Minibinder mutations against a dinitrogenase iron-molybdenum cofactor biosynthesis domain-containing protein

The target is a dinitrogenase iron-molybdenum cofactor biosynthesis domain-containing protein from unclassified Ignavibacteriales.

Target sequence: MNERIAISIEESGNGRETVAEHFGRCSKFKVCELDDDKTLIKTEIYFNPLVGEHNGACQLPGYVKQFNVNTIIAGGMGQKAVNNFLNYDISVITAPGLLFQEAFDLYLQGKLSGYEACKHEHHHHHEHNPDSEHHYDHHHN

Starting binder, the first template: NEYRRRRRIELQERMNFLIRQLKFYQEERREAEKNGNDEEARKLSEVIKAIRKDIIKAIEELAAL

Co-folded model of the target and the binder:
Amino acid sequence: MNERIAISIEESGNGRETVAEHFGRCSKFKVCELDDDKTLIKTEIYFNPLVGEHNGACQLPGYVKQFNVNTIIAGGMGQKAVNNFLNYDISVITAPGLLFQEAFDLYLQGKLSGYEACKHEHHHHHEHNPDSEHHYDHHHN
Amino acid sequence: NEYRRRRRIELQERMNFLIRQLKFYQEERREAEKNGNDEEARKLSEVIKAIRKDIIKAIEELAAL
Repeated sequence: MNERIAISIEESGNGRETVAEHFGRCSKFKVCELDDDKTLIKTEIYFNPLVGEHNGACQLPGYVKQFNVNTIIAGGMGQKAVNNFLNYDISVITAPGLLFQEAFDLYLQGKLSGYEACKHEHHHHHEHNPDSEHHYDHHHN
Repeated sequence: NEYRRRRRIELQERMNFLIRQLKFYQEERREAEKNGNDEEARKLSEVIKAIRKDIIKAIEELAAL
């Protein structure tokens, strides 16, 4: 059974492909299929049809499930999206901003690990909570 | 079971068709905006919104299988 990984991609104006800073805003997913020797044997590209949808990020794990991947390498996402991936037996790795090739190479070396759910995925729009000390506009991209 | 497998294929085909429609209407909207046809762009935005709702429904149904 071949390993398959999805990497959420943001494209710059000069054609550079990076792991999207925000999962729900990625333009596409690159799915890499590896043989038993960790050799890349196939790459597939899947357009993100929900870019700009208010609640699209919550629905994307179900879409990614259809790619038959073991792992998603992505940018920031909310805990609900993380939970959906985990419920689908898809491992989550958070690595926003890396070049596609950097993320792929580090993954193969076993040097990418873990995820951090973005606590502020949603809501820099709130006025203030009495007990809130969130710093929602610092380096969260 | 055979019903679930058939249903999955049907939903995947519907989702893929809707995604192709989405791309088509997004390009149509882009052209309308380029040409200054604001009323056409507004109508196309409503079509795009409706197509995205249907895509989300297909994704949800697929995930529930």

All structures and binding effects here are computed, not measured.

Trial 1. Put simply, R52L with I59L is predicted to make the binder stick far less tightly. Binder Arg52, in helix 2, hydrogen-bonds to the backbone of target Pro49 and Val51 and forms a salt bridge with target Glu53. Leucine can do neither. Binder Ile59, lying against target Gly62 and Tyr63, also changes shape. No reliable pose emerges, and either mutation could be responsible.

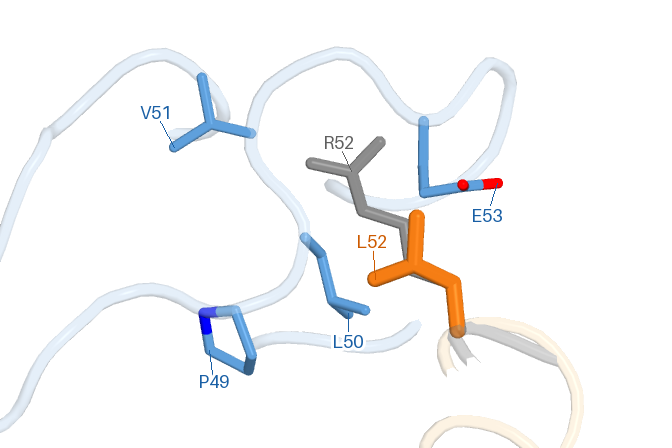
R52L overlaid on the template's pose near target Pro49, Val51 and Glu53, with the old side chain gray, the new one orange and target residues blue. Here and below, any dashes link polar atoms that lie close in one sampled model; some don't hold up in repeat predictions, and the text doesn't count them.

Trial 2. I19V is expected to lower affinity sharply. Binder Ile19, in helix 1, touches both Pro49 and Tyr63 of the target. Valine is just one carbon smaller, yet the model cannot place the variant with confidence. Spanning those two rings probably takes the extra reach.

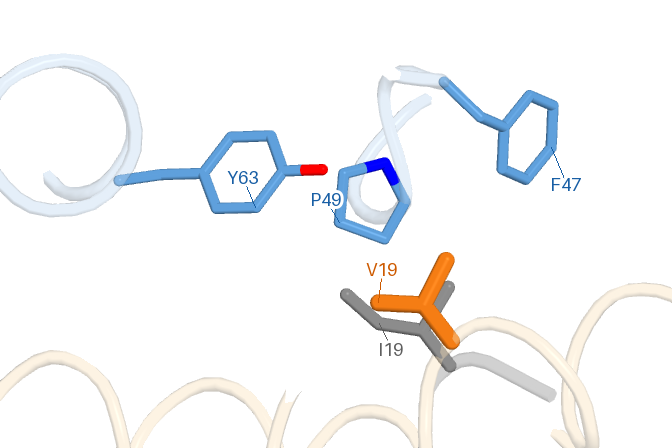
I19V beside target Phe47, Pro49 and Tyr63.

Trial 3. I59V strongly disfavors binding in the prediction. The template's Ile59 rests on the target helix at Gly62 and Tyr63, whereas the valine variant has no dependable pose. Glycine has no side chain, so the binder presumably has to fill that space itself, and valine may fall short.

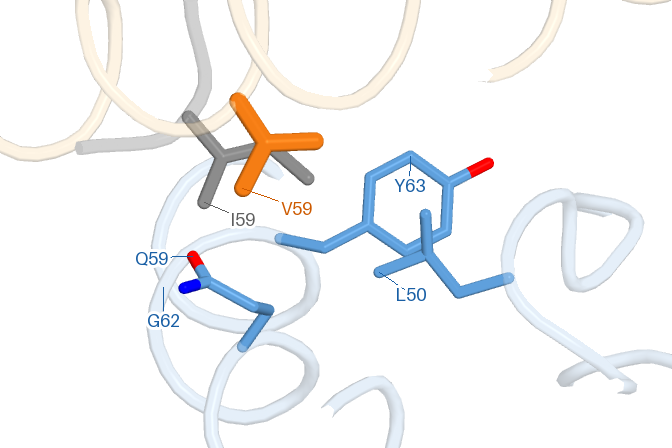
I59V beside target Leu50, Gln59, Gly62 and Tyr63.

Trial 4. The I19V plus I56Q variant shows much poorer predicted binding, with no trustworthy pose. Binder Ile56 normally contacts target Leu50 and Gln59, and glutamine makes that spot polar. Since I19V is so damaging alone, this says little about position 56.

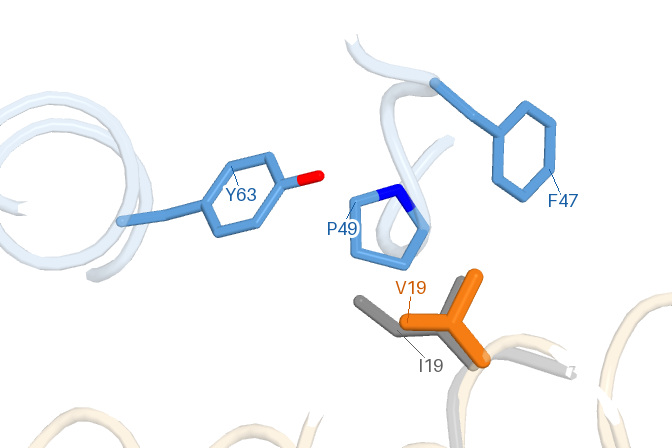
I19V overlaid on the template's pose near target Phe47, Pro49 and Tyr63.

Trial 5. With N37D and E60Q, the binder is predicted to rank above the template, and both mutations carry forward. Binder position 37 is in a loop and makes no lasting target contact either way. In helix 2, Gln60 keeps Glu60's hydrogen bond to target Gln59 but loses the accompanying packing. A neutral amide may suit this partner better, though the two mutations are not tested separately.

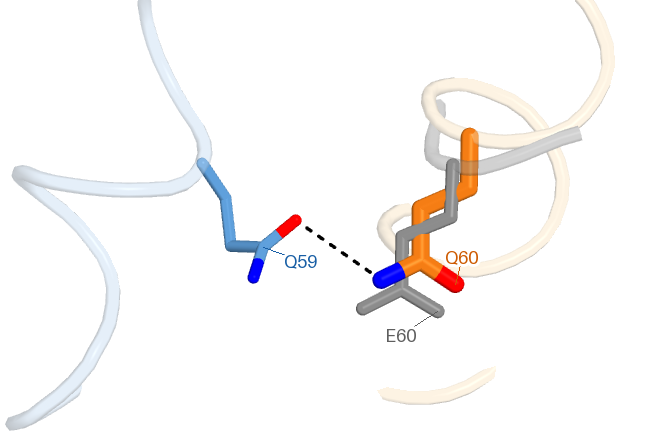
E60Q beside target Gln59.

Trial 6. Computed for I59H with L62H: much weaker binding. In the template, Ile59 covers target Gly62 and Tyr63, while Leu62 leans on target Gln66. Polar, flat histidine rings may fit poorly where these aliphatic side chains sit, but the complex is too uncertain to show new contacts.

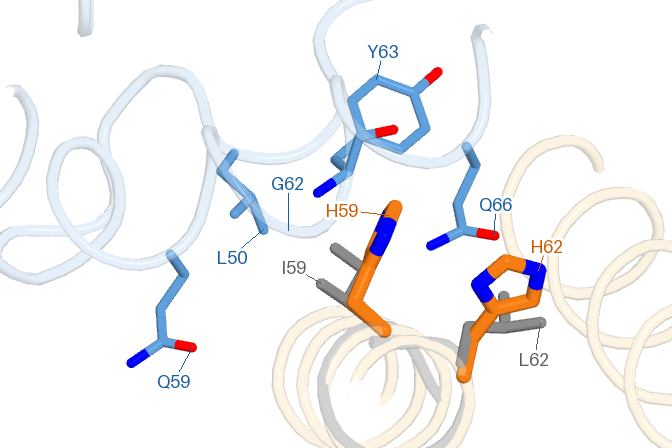
I59H and L62H overlaid on the template's pose near target Gly62, Tyr63 and Gln66.

Trial 7. K23F with R52N makes the modelled binder stick less tightly. Binder Phe23, in helix 1, contacts target Phe47 as the lysine does. Binder Asn52 touches and hydrogen-bonds to target Glu53, giving up arginine's bonds to the backbone of target Pro49 and Val51. Binder Ile55 also loses contact with that proline. The looser hold on this target loop is a plausible cause, though K23F may contribute.

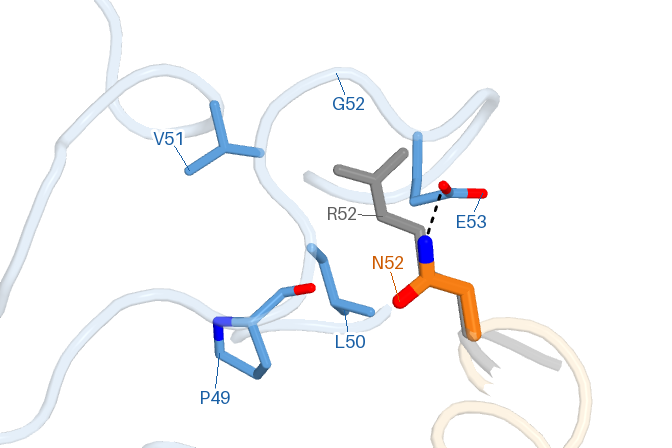
R52N beside the target loop from Pro49 to Glu53.

Trial 8. R52Y and Q60L together are expected to cut affinity heavily, and the binder's placement becomes unreliable. Both replace hydrogen-bonding residues: binder Arg52 bonds to the target's loop backbone, and binder Gln60 to target Gln59. Leucine's side chain cannot hydrogen-bond, and tyrosine's rigid ring may misplace its hydroxyl.

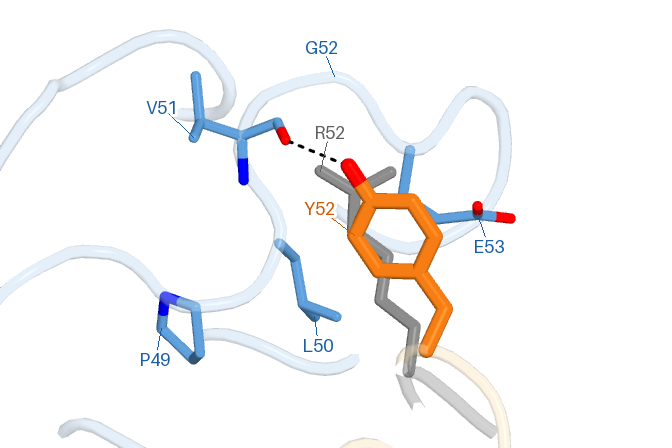
R52Y beside the target loop from Pro49 to Glu53.

Trial 9. Q12R with R52M weighs heavily against predicted binding, leaving no convincing pose. The template's Gln12, in helix 1, only grazes target Gln66. Methionine at binder position 52 is long and flexible like arginine but has no donor for the target backbone. That seems the likelier problem, although Q12R cannot be excluded.

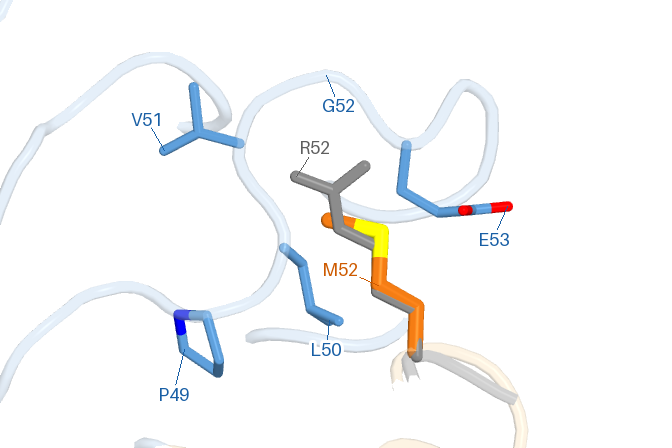
R52M overlaid on the template's pose near the target loop from Pro49 to Glu53.

Trial 10. The Q60F plus L62K variant shows far poorer computed binding and no settled pose. Phenylalanine cannot make binder Gln60's hydrogen bond to target Gln59, and lysine brings a charge to where binder Leu62 meets target Gln66. Either could account for the drop.

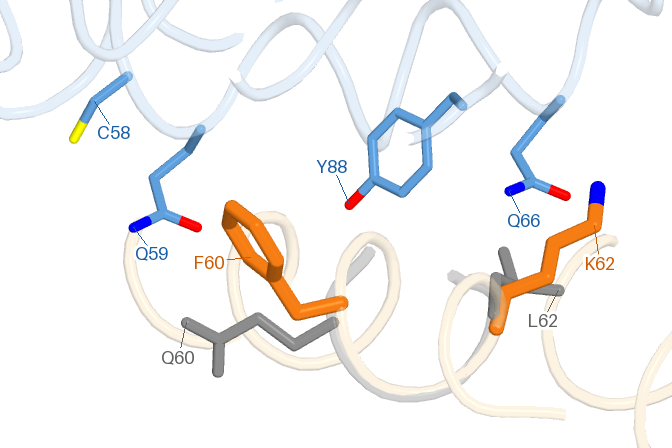
Q60F and L62K overlaid on the template's pose near target Gln59, Gln66 and Tyr88.

Trial 11. With I55K and A63P, the binder is predicted to rank far below the template, and its position is uncertain. Lysine replaces the nonpolar Ile55 that touches target Pro49. Proline replaces binder Ala63, next to target Tyr88, and lacks the backbone NH used within a helix, so it may distort the end of helix 2.

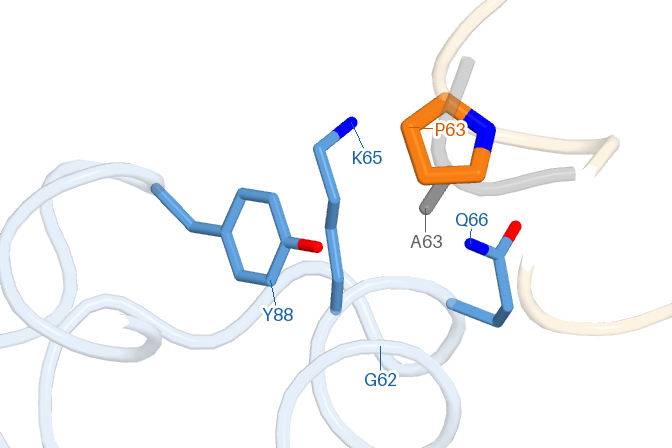
A63P overlaid on the template's pose near target Gly62, Lys65, Gln66 and Tyr88.

Trial 12. Computed for R52Q: tighter binding, so this becomes the template. Binder Gln52 keeps the hydrogen bonds to the backbone of target Pro49 and Val51 and adds contact with target Leu50. Binder Ile56 now reaches target Glu53 too. The positive charge appears dispensable, and the smaller side chain may let the loop sit closer.

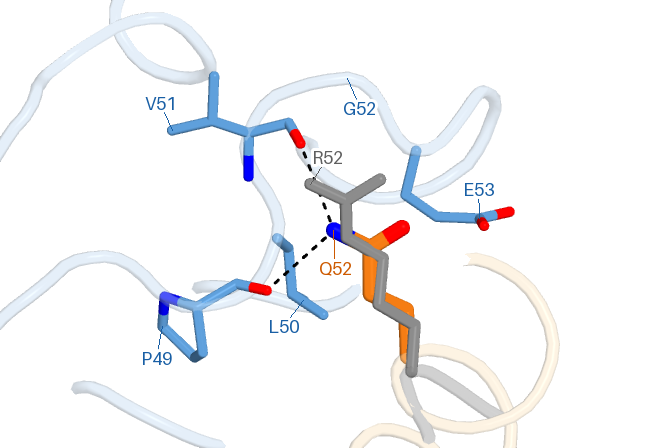
R52Q beside the target loop from Pro49 to Glu53.

Trial 13. K49L with I56V is predicted to make the binder stick less tightly. Binder position 49, in helix 2, only brushes target Glu53 with either side chain. Binder Val56 still meets target Leu50 and Gln59 but loses Glu53, which binder Gln52 now touches. The cost could come from valine's shorter reach or from removing a positive charge near the glutamate.

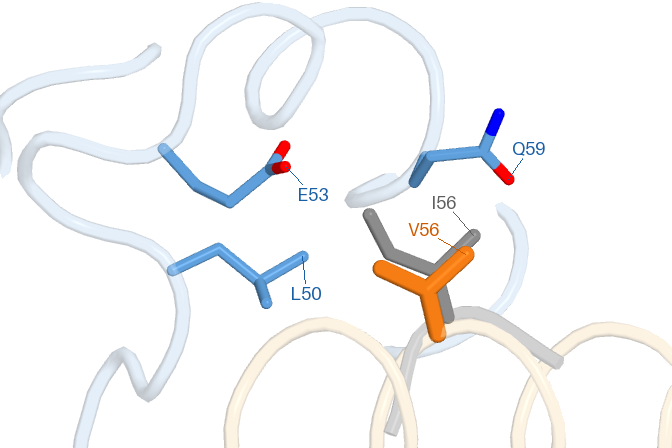
I56V beside target Leu50, Glu53 and Gln59.

Trial 14. D38K is expected to leave affinity about the same, and it is not kept. Binder position 38, in helix 2, has no persistent target contact as aspartate or lysine, which probably explains why reversing its charge matters so little.

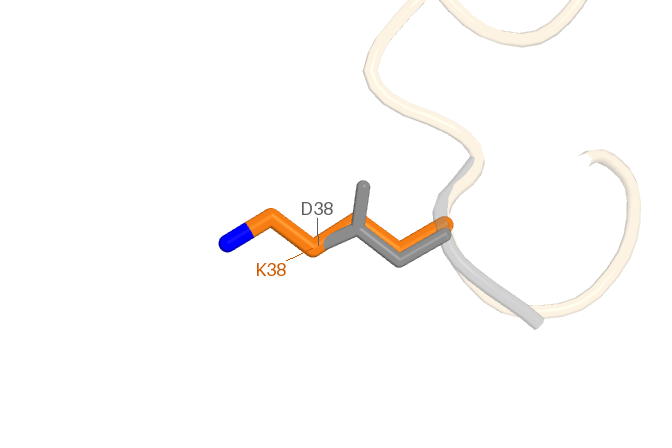
D38K, with no target residue close enough to be drawn.

Trial 15. Q52N strongly disfavors binding in the model. Binder Gln52 bonds to the backbone of target Pro49 and Val51 and touches Leu50. Asn52 loses all of this and instead contacts and hydrogen-bonds to target Glu53, as in trial 7. The amide is the same but sits one methylene closer to the helix, which suggests that reaching the target backbone is what counts.

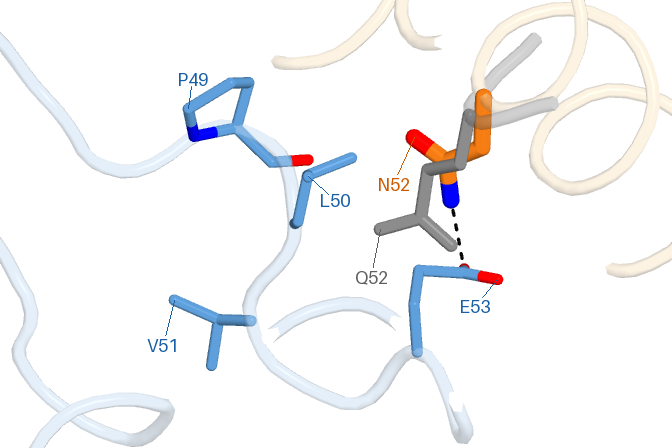
Q52N beside target Pro49, Leu50, Val51 and Glu53.

Trial 16. The Q26M plus A63V variant shows better predicted binding and becomes the template. In helix 1, Gln26 hardly reaches target Phe47, whereas Met26 lies against it. In helix 2, Ala63 only skims target Lys65, Gln66 and Tyr88, whereas Val63 makes firm contact with target Gly62 and Tyr88. Both add nonpolar surface beside an aromatic ring, and either or both could explain the gain.

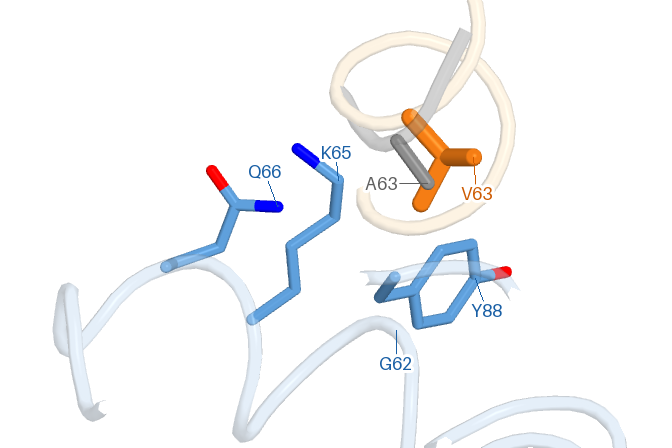
A63V beside target Gly62, Lys65, Gln66 and Tyr88.

Trial 17. With M15L and E39R, the binder is predicted to rank alongside the template, so neither is kept. Leu15 in helix 1 contacts target Tyr63 just as Met15 does, suggesting that either nonpolar side chain will serve. Binder position 39 makes no regular target contact before or after.

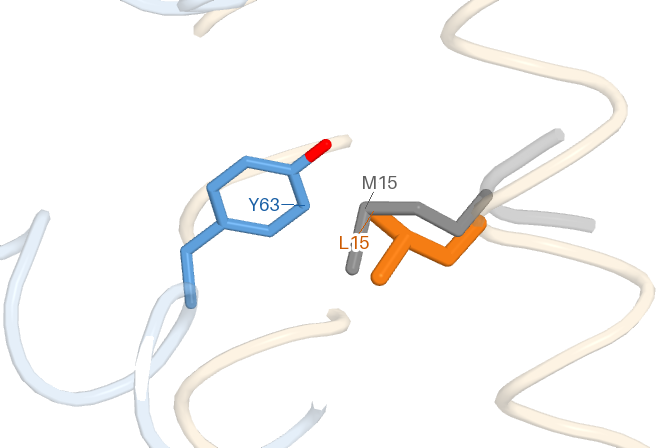
M15L beside target Tyr63.

The best design is the one from trial 16, carrying Q26M, N37D, R52Q, E60Q and A63V. Its interface is modelled with confidence, and it is predicted to bind far better than the starting binder.

Final sequence: NEYRRRRRIELQERMNFLIRQLKFYMEERREAEKNGDDEEARKLSEVIKAIQKDIIKAIQELVAL

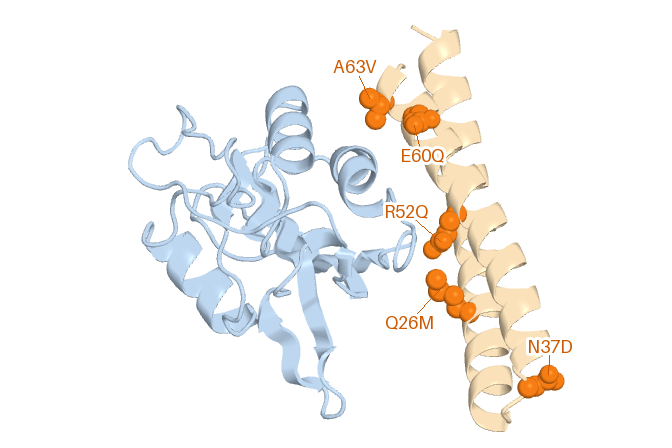
The final complex, with the target pale blue, the binder pale orange and side chains that differ from the start as orange spheres.

For this target, the predictions favor a close-fitting nonpolar core around its Pro49, Leu50, Gly62 and Tyr63. Binder Ile19 and Ile59 are central, supported by Leu22, Ile55, Ile56 and methionine or leucine at 15. At the edges, the favored design sets Lys23 and Met26 against target Phe47, Leu62 against target Gln66, and Val63 against target Gly62 and Tyr88.

Binder position 52 appears to need a hydrogen-bond donor that reaches the backbone of target Pro49 and Val51, with glutamine preferred to arginine. Glutamine also suits binder position 60, opposite target Gln59, though that evidence comes from a paired mutation.

The clearest things to avoid in the binder are valine at 19 or 59 and asparagine at 52. On weaker evidence from pairs, the predictions also disfavor hydrophobic residues at 52 or 60, polar or charged residues at 55, 59 or 62, valine at 56 and proline at 63. Charge reversals at 38 and 39, away from the interface, bring no evident predicted gain.